# Designing a nanobody against a bacterial toxin

Target toxin, possibly one domain of it: MIANLLEVNQIKLSIQSKKNEVINFLEKLNAILCDNDFNADTDIILIRKKKKKEEEPFSTPYTLLDLDYDVSDVINRLKELTLEEYAETLIDKDDLNPPLLFVFGKELKEKQIYVKVKVKGNRRKHVLCVSFHYAKEKMSFPYA

Starting nanobody: EVQLVESGGGLVQAGGSLRLSCVASGITDFTGPMAWYRQPPGNERDWVATIVYEITLYADSVKGRFTVSRDNAKNTLYLQMNSLEPEDTATYYCWDYFYDIWGQGTLVTVSS

This is the structural model for those sequences.
């Protein structure tokens, strides 16, 4: 078993999903984003979480402003995600339905973007993008 | 092709226990996250518990009373329900994250 609990903080749990599980997630993600009936007002939610001043450059609001990105730019970057850009899977302590957040690193010129995302919903599924911000630490990619 | 079949539901007195089972058929590979949900009569389906590898997660309403577990060799997910209350009355469903499929449910009725 390779899915060990992180003892520093039991609320934040990190695991490494199998390759086929990451591929399955990317297929679900793109099934929503690339649907002919896709509606950005209902089918994606982008969380714009602010951070403390010293961590502000690694927040989604700061990153979007610095990149001059709107939601459509974020959608395009999400469509581009690959297995090789997968970093880890986290247990979502704030929303256990469903419990998993998939973390990816996107290279944009000279910087890495930390992307944290899940697919939610029963009848009509939607993308919840919890993070889209400059990475504070260099990211590692187990399948690169 | 892939099916989940719940069993073990029934009528039980308040304070009693039941063990539910969810058996996967048509595949041998349901190693991803699995969950139990329940639908009380006339209500929406509510999340109950999730298992991810060895990690278990519970709704506040069942924490300390319910235990989710899995036997990967038998492709079976379990829900041990102790100290049952009338509010636990519902149809219980298992769900597989990877295949995005549901069982047909098993009815649990808890009488006071």
């Amino acid at each position: 078993m390779i899915a060990n609990l992180l003892e520093v903080n039991q609320i934040k749990l990190s695991i490494q999903s199998k390759k086929n599980e990451v591929i399955n997630f990317l297929e679900k993600l793109n099934a929503i984003l690339c649907d002919n009936d896709f509606n950005a007002d209902t089918d994606i939610i982008l969380i714009r979480k602010k951070k403390k001043k010293e961590e502000e450059p690694f927040s989604t609001p700061y990153t979007l402003l610095d990149l001059d990105y709107d939601v459509s730019d974020v959608i395009n970057r999400l469509k581009e995600l690959t297995l090789e850009e997968y970093a880890e899977t986290l247990i979502d302590k704030d929303d256990l339905n469903p419990p998993l957040l998939f973390v990816f690193g996107k290279e944009l010129k000279e910087k890495q973007i930390y992307v944290k995302v899940k697919v939610k919903g029963n009848r009509r599924k939607h993308v919840l993008c919890v993070s889209f911000h400059y990475a504070k630490e260099k990211m590692s990619f187990p399948y690169a | 092709e892939v099916q989940l079949v719940e069993s073990g539901g029934g009528l039980v007195q308040a304070g009693g226990s039941l063990r539910l089972s969810c058996v996967a058929s048509g595949i041998t590979d349901f190693t991803g996250p699995m969950a139990w949900y329940r639908q009380p009569p006339g209500n929406e389906r509510d999340w109950v518990a999730t298992i991810v590898y060895e990690i278990t997660l519970y709704a506040d309403s069942v924490k300390g009373r319910f235990t989710v577990s899995r036997d990967n060799a038998k492709n079976t997910l379990y829900l041990q329900m102790n100290s049952l209350e009338p509010e636990d009355t519902a149809t219980y469903y298992c769900w597989d994250y990877f295949y995005d499929i549901w069982g047909q449910g098993t009815l649990v009725t808890v009488s006071s």

The site on the toxin combines a helical patch (N20, E21, N24, K28) with loop residues I15 to K18, I91, L96 to L100 and K125. Numbering runs sequentially along each chain, with no antibody scheme. All structures and binding changes here come from computation, and none has been checked by experiment. Each design is built from and compared with the current lead, initially the starting nanobody.

## 1. F98S

Q: What does F98S do in the binder's CDR3?

A: Computed binding goes down. Phenylalanine lies against target E21 and N24, with a backbone hydrogen bond to N24. Serine only grazes the helix and loses that bond, probably because it is too small to cover this surface.

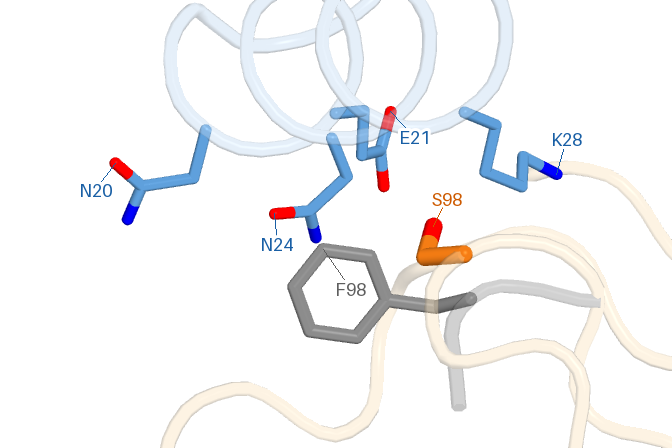
F98S beside target N20, E21, N24 and K28, with the old side chain gray, the new one orange and target residues blue. The close-ups each come from a single predicted structure, whose polar contacts are dashed; the text goes by what most predictions agree on, which may be fewer bonds.

## 2. Y97R

Q: How does the neighbouring CDR3 replacement Y97R fare?

A: It ranks far lower. Tyrosine rests against target F102 while its backbone hydrogen-bonds to target K28. With arginine, no reliable binding arrangement emerges. A positive charge so near that lysine is a plausible cause.

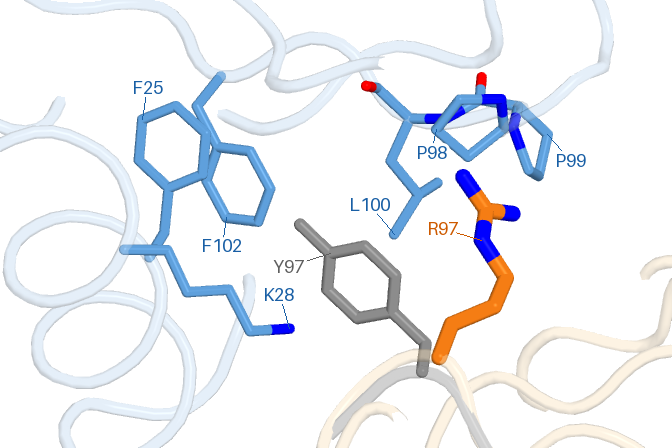
Y97R overlaid on the earlier pose, with target F25, K28, P98, L100 and F102.

## 3. F98R

Q: And arginine one position along, F98R?

A: The modelled interface deteriorates sharply. The phenylalanine contacts with target E21 and N24 give way to an uncertain placement. Although arginine could in principle pair with E21, it may cover the helix poorly and be repelled by target K28.

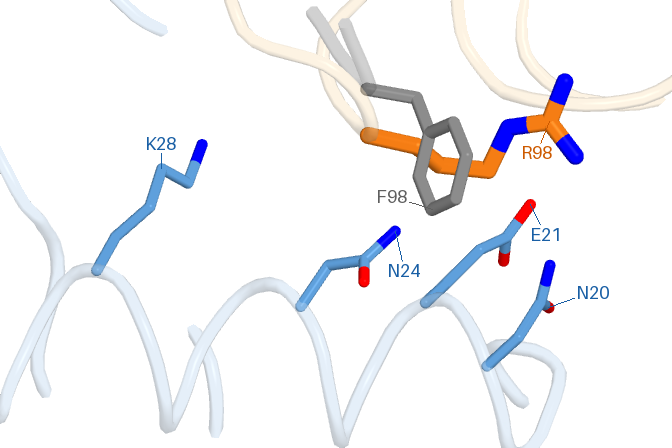
F98R near target N20, E21, N24 and K28.

## 4. Y97T

Q: What follows from Y97T in CDR3?

A: Computed binding goes up, and this becomes the current lead. Threonine gives up the contact with target F102 but keeps the backbone bond to K28. Binder W47 gains target N97 and P98, and binder Y53 bonds to the backbone of target K18, while binder P33 and T50 lose target L100 and P99. The smaller side chain may let the nanobody settle more favorably.

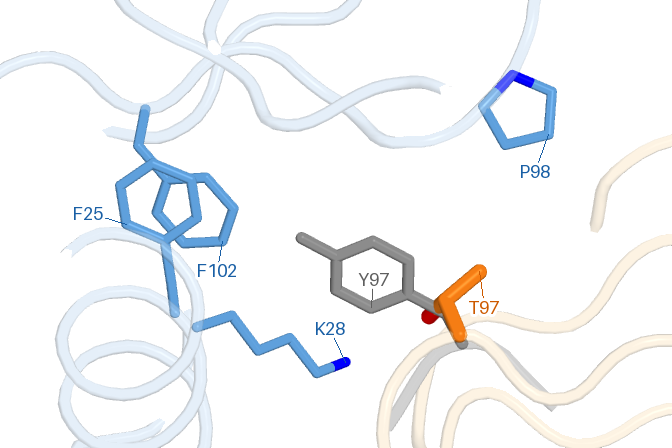
Y97T with target F25, K28, P98 and F102.

## 5. W95V

Q: What is the effect of W95V, at the base of CDR3?

A: It is predicted to diminish binding greatly, so the lead stays. Tryptophan lies against target P98, whereas valine makes no lasting contact. The nanobody moves: its P33 regains target L100, but its W47 leaves target N97 and P98, and its T97 loses the bond to target K28. The broad ring appears to support the whole arrangement.

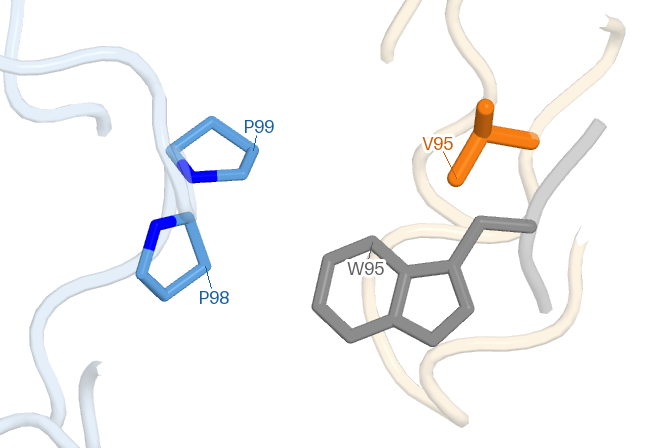
W95V beside target P98 and P99.

## 6. G32Y/A35L/L57K

Q: How do G32Y/A35L/L57K, spanning CDR1 and CDR2, perform together?

A: They rank far lower. In the lead, binder G32 and A35 just brush target E21 and P98 respectively, and binder L57 meets target I91. The variant has no dependable docking. Crowding in CDR1 or a charge beside I91 could be responsible, but this design cannot separate them.

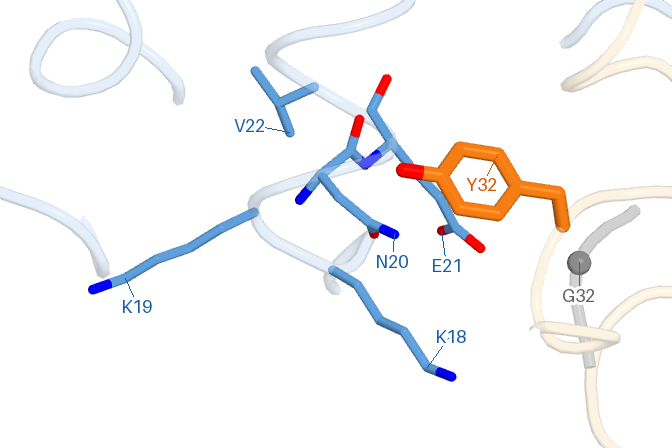
G32Y superimposed on the earlier pose, with target K18 to V22.

## 7. F98Y

Q: What does adding a hydroxyl through F98Y do?

A: Computed binding is essentially unchanged, and the lead keeps phenylalanine. Both rings cover target N20, E21 and N24, and both residues bond to target K28 through the backbone. The hydroxyl finds no new partner.

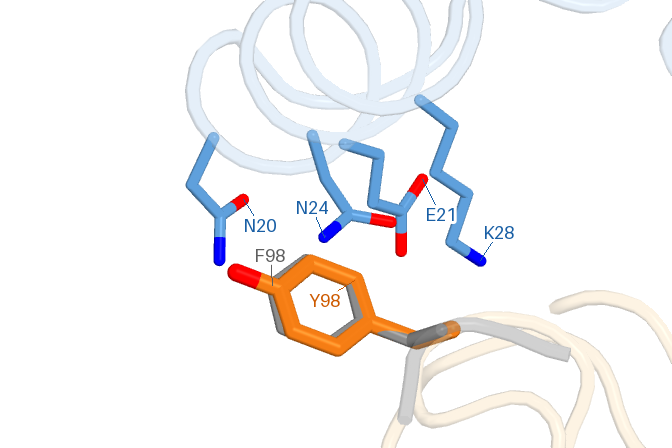
F98Y alongside target N20, E21, N24 and K28.

## 8. F98A

Q: What happens with F98A at the same position?

A: It is expected to reduce affinity. Alanine makes backbone bonds to target N24 and K28, but the ring's coverage of the helix is gone. The nanobody repositions, picking up some contacts in the target's N97 to L100 loop while binder W47 loses its own there and binder Y53 loses packing against target E21. Backbone bonds apparently cannot substitute for the ring.

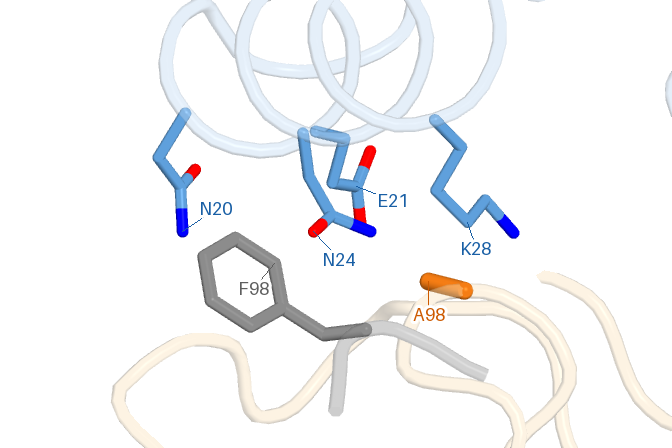
F98A with target N20, E21, N24 and K28.

## 9. L57R

Q: How does L57R in CDR2 compare?

A: The modelled interface deteriorates severely. Leucine makes a hydrophobic contact with target I91, while the arginine variant cannot be placed with confidence. This spot seems unsuited to a long, charged side chain, which suggests that L57K may have contributed in design 6.

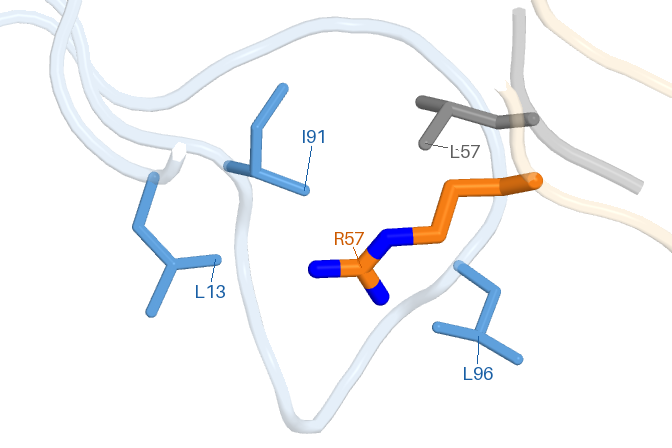
L57R near target L13, I91 and L96.

## 10. T31E

Q: What comes of T31E in CDR1?

A: It ranks about level, so the lead keeps threonine. A hydrogen bond to target K18 becomes a salt bridge with added packing. Binder A35, Y53 and W95 gain target P98, S17 and P99 respectively, while binder I55 loses target I91. The cost of stripping water from the charges may offset the new pairing.

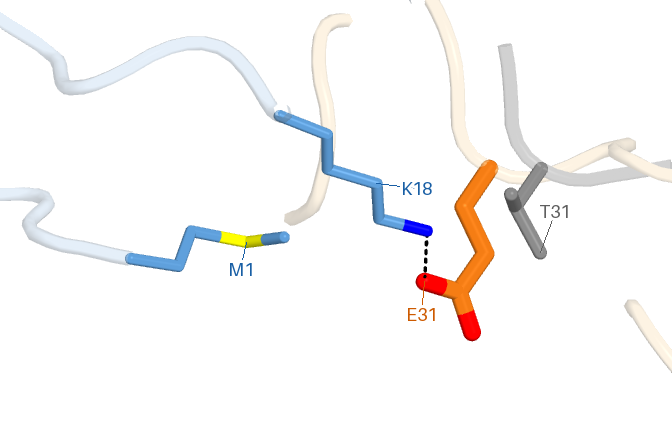
T31E with target M1 and K18.

## 11. P33L

Q: What does the CDR1 replacement P33L change?

A: It is predicted to boost binding and joins Y97T in the current lead. Proline only skims target E21, whereas leucine reaches target P99 and L100, a nonpolar surface that likely suits it. Binder Y37 and L57 also gain packing against target N97 and P99, and binder F98 adds a backbone bond to target N24. Binder W47, V52 and I55 give up target P98, L100 and I91 respectively.

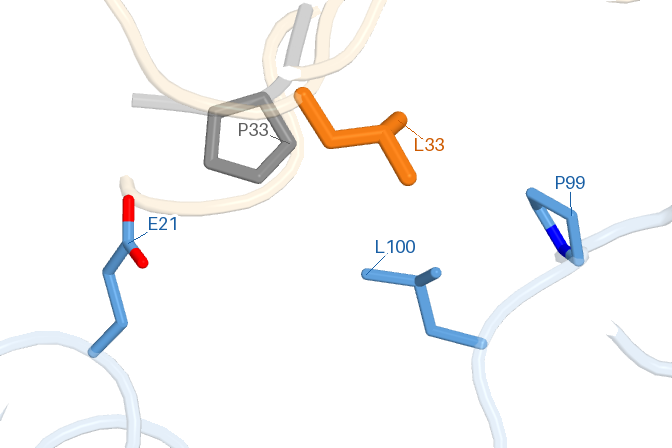
P33L beside target E21, P99 and L100.

## 12. F98Y

Q: How does F98Y behave with binder L33 in place?

A: It ranks lower, and phenylalanine stays. Tyrosine retains the backbone bonds to target N24 and K28 and still covers E21 and N24, but loses N20. Since the same replacement is neutral in design 7, its effect seems to depend on how the rest of the nanobody sits.

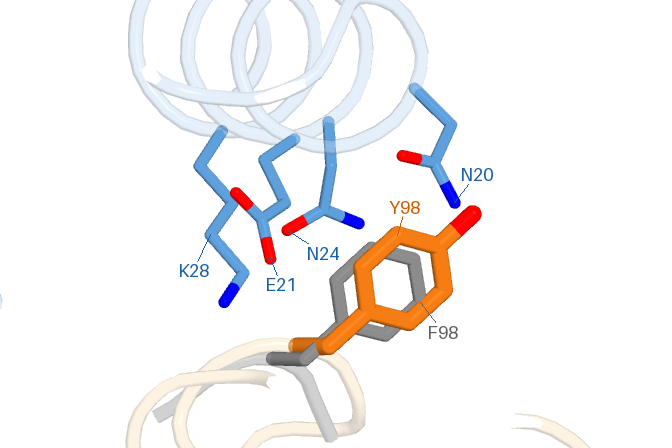
F98Y against target N20, E21, N24 and K28.

## 13. F98W

Q: What about a larger ring, F98W?

A: Computed binding goes down steeply. Phenylalanine's fit along target N20, E21 and N24 is replaced by no trustworthy docking at all. Tryptophan is probably too bulky, so aromatic character alone does not satisfy this position.

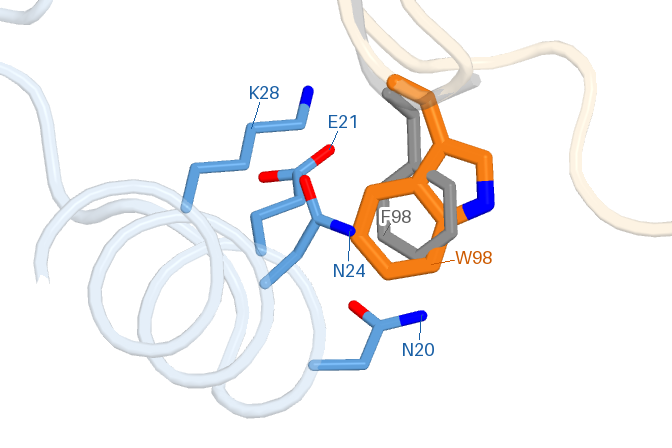
F98W laid over the earlier pose, with target N20, E21, N24 and K28.

## 14. D29F/T31D/F98Y

Q: What results from D29F/T31D/F98Y across CDR1 and CDR3?

A: The combination is expected to reduce affinity and is not kept. Binder D31 forms a salt bridge with target K18, but F29 lacks even the faint K18 contact of the aspartate it replaces. Binder Y98 loses target N20 and the backbone bond to N24. Loop contacts move from target P99 toward P98. F98Y alone already ranks lower on this lead, so the CDR1 replacements' share is unclear.

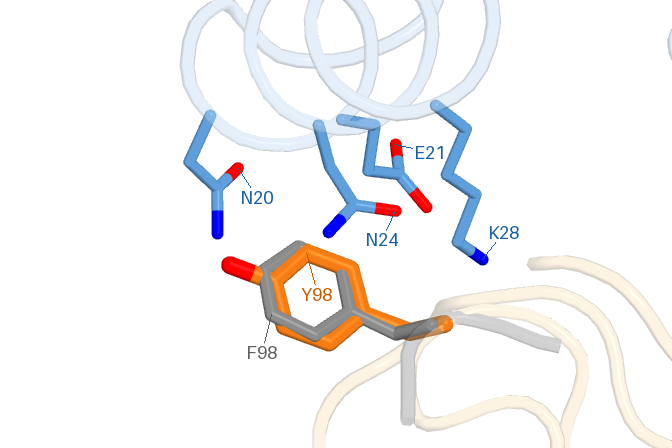
F98Y, one of this design's replacements, with target N20, E21, N24 and K28.

## 15. T31E/T97D/F98Y

Q: How does the set T31E/T97D/F98Y fare?

A: The modelled interface improves, and all three enter the current lead. Binder E31 forms a salt bridge with target K18, and binder D97 keeps the backbone bond to target K28. Binder Y98 covers target N20, E21 and N24, though without the backbone bond to N24. Binder L33 and W47 gain target P98 and binder Y53 gains target S17, while binder L33 and L57 lose target P99.

Added negative charge may complement the target's lysines. However, T97D is never tried alone and neither of the others helps singly, so the credit belongs to the set.

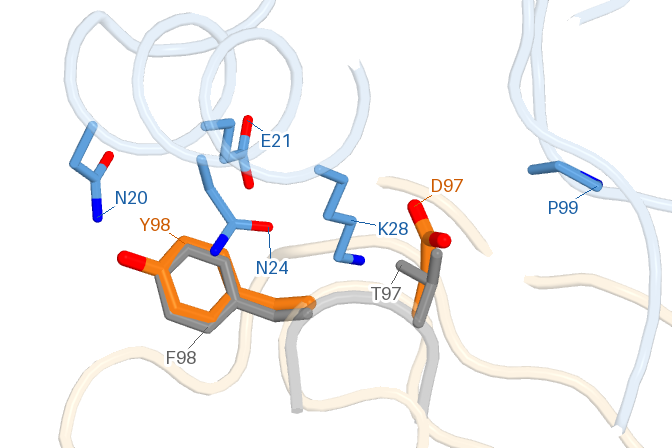
F98Y and T97D with target N20, E21, N24, K28 and P99.

## 16. Y53R

Q: What does Y53R do in CDR2?

A: Computed binding holds roughly steady, and tyrosine stays. Its ring lies along target I15, S17, K18 and E21, with hydrogen bonds to E21 and the K18 backbone. Arginine instead forms a salt bridge with E21 and bonds to the backbone of target Q16, apparently an even trade.

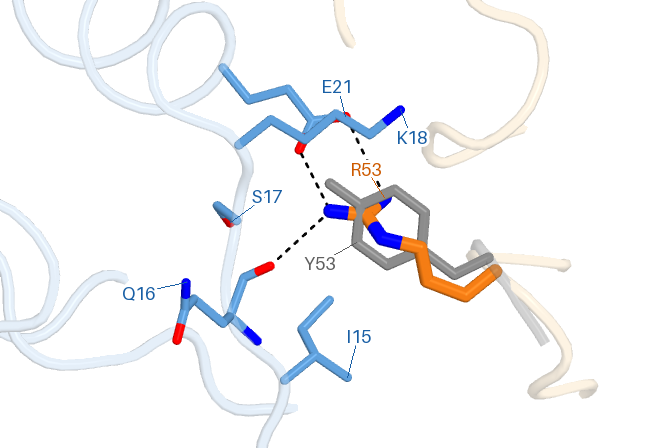
Y53R beside target I15 to K18 and E21.

## 17. Y53N

Q: And asparagine there, Y53N?

A: It is predicted to diminish binding. The tyrosine's packing and hydrogen bonds disappear, leaving only glancing contact with target I15 and Q16. Asparagine seems too short to reach target E21, which both tyrosine and arginine engage.

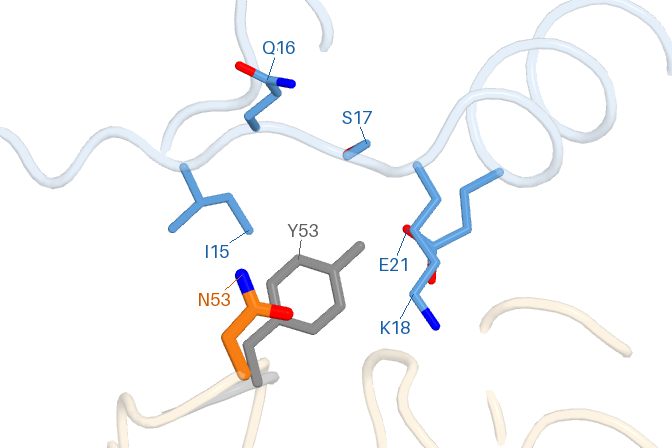
Y53N near target I15 to K18 and E21.

## 18. T50L/Y53R/E54D

Q: What is the effect of T50L/Y53R/E54D, all in CDR2?

A: The design ranks about the same, leaving the lead unchanged. Binder T50 hardly reaches target P98, whereas L50 rests against P99. Binder R53 again engages target Q16 and E21, and neither acid at binder position 54 holds a contact. Gains elsewhere at target I15, L96 and P99 come with losses at N97 and P98, and the exchanges seem to cancel.

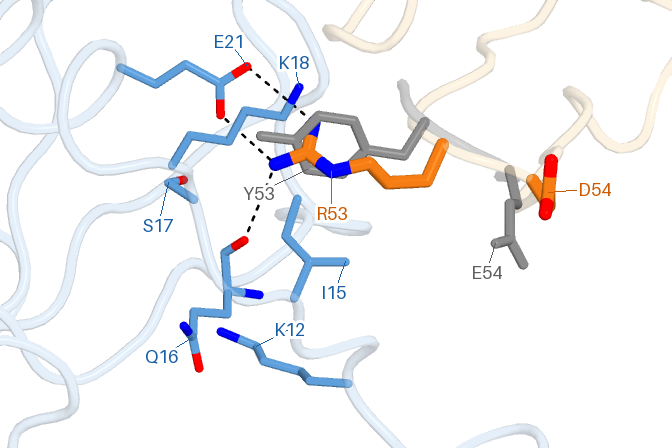
Y53R and E54D with target K12, I15 to K18 and E21.

## The overall best design

Design 15 is the best overall, carrying T31E/P33L/Y97D/F98Y relative to the start. It ranks far higher than the starting nanobody, and its interface is predicted with confidence.

Final sequence: EVQLVESGGGLVQAGGSLRLSCVASGITDFEGLMAWYRQPPGNERDWVATIVYEITLYADSVKGRFTVSRDNAKNTLYLQMNSLEPEDTATYYCWDDYYDIWGQGTLVTVSS

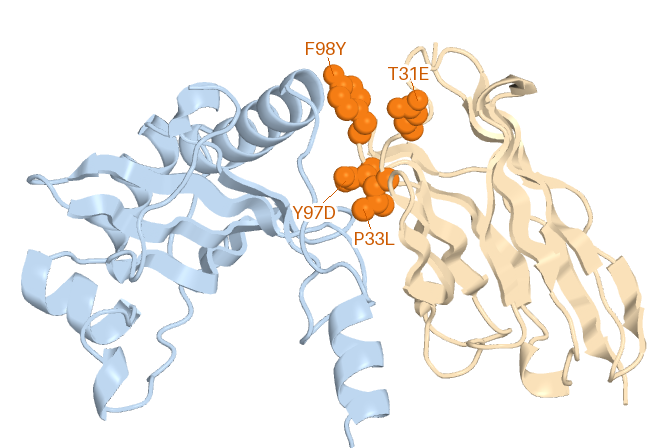
The whole final complex, with the target pale blue, the binder pale orange and side chains that differ from the start as orange spheres.

## What this target wants from a binder

The predictions favor nonpolar and aromatic cover for the target's L96 to L100 loop. The binder supplies it through leucine at 33, tryptophan at 95 and framework residues Y37 and W47, with its L57 against nearby target I91.

Along the target helix, they favor a single aromatic ring at binder position 98, with phenylalanine or tyrosine depending on the other replacements. Binder position 97 does well with a short side chain, threonine or, in combination, aspartate, while its backbone bonds to target K28. Binder position 53 appears to need enough reach to engage target E21, which tyrosine and arginine both provide.

Acidic residues meet the target's lysines in the final model: binder D29 and E31 pair with K18, and binder D100 with K125. Adding a salt bridge does not by itself ensure a predicted gain, however.

The predictions argue against arginine at binder positions 57, 97 and 98, against tryptophan at 98, and against shrinking 53, 95 or 98 to the small side chains tried here.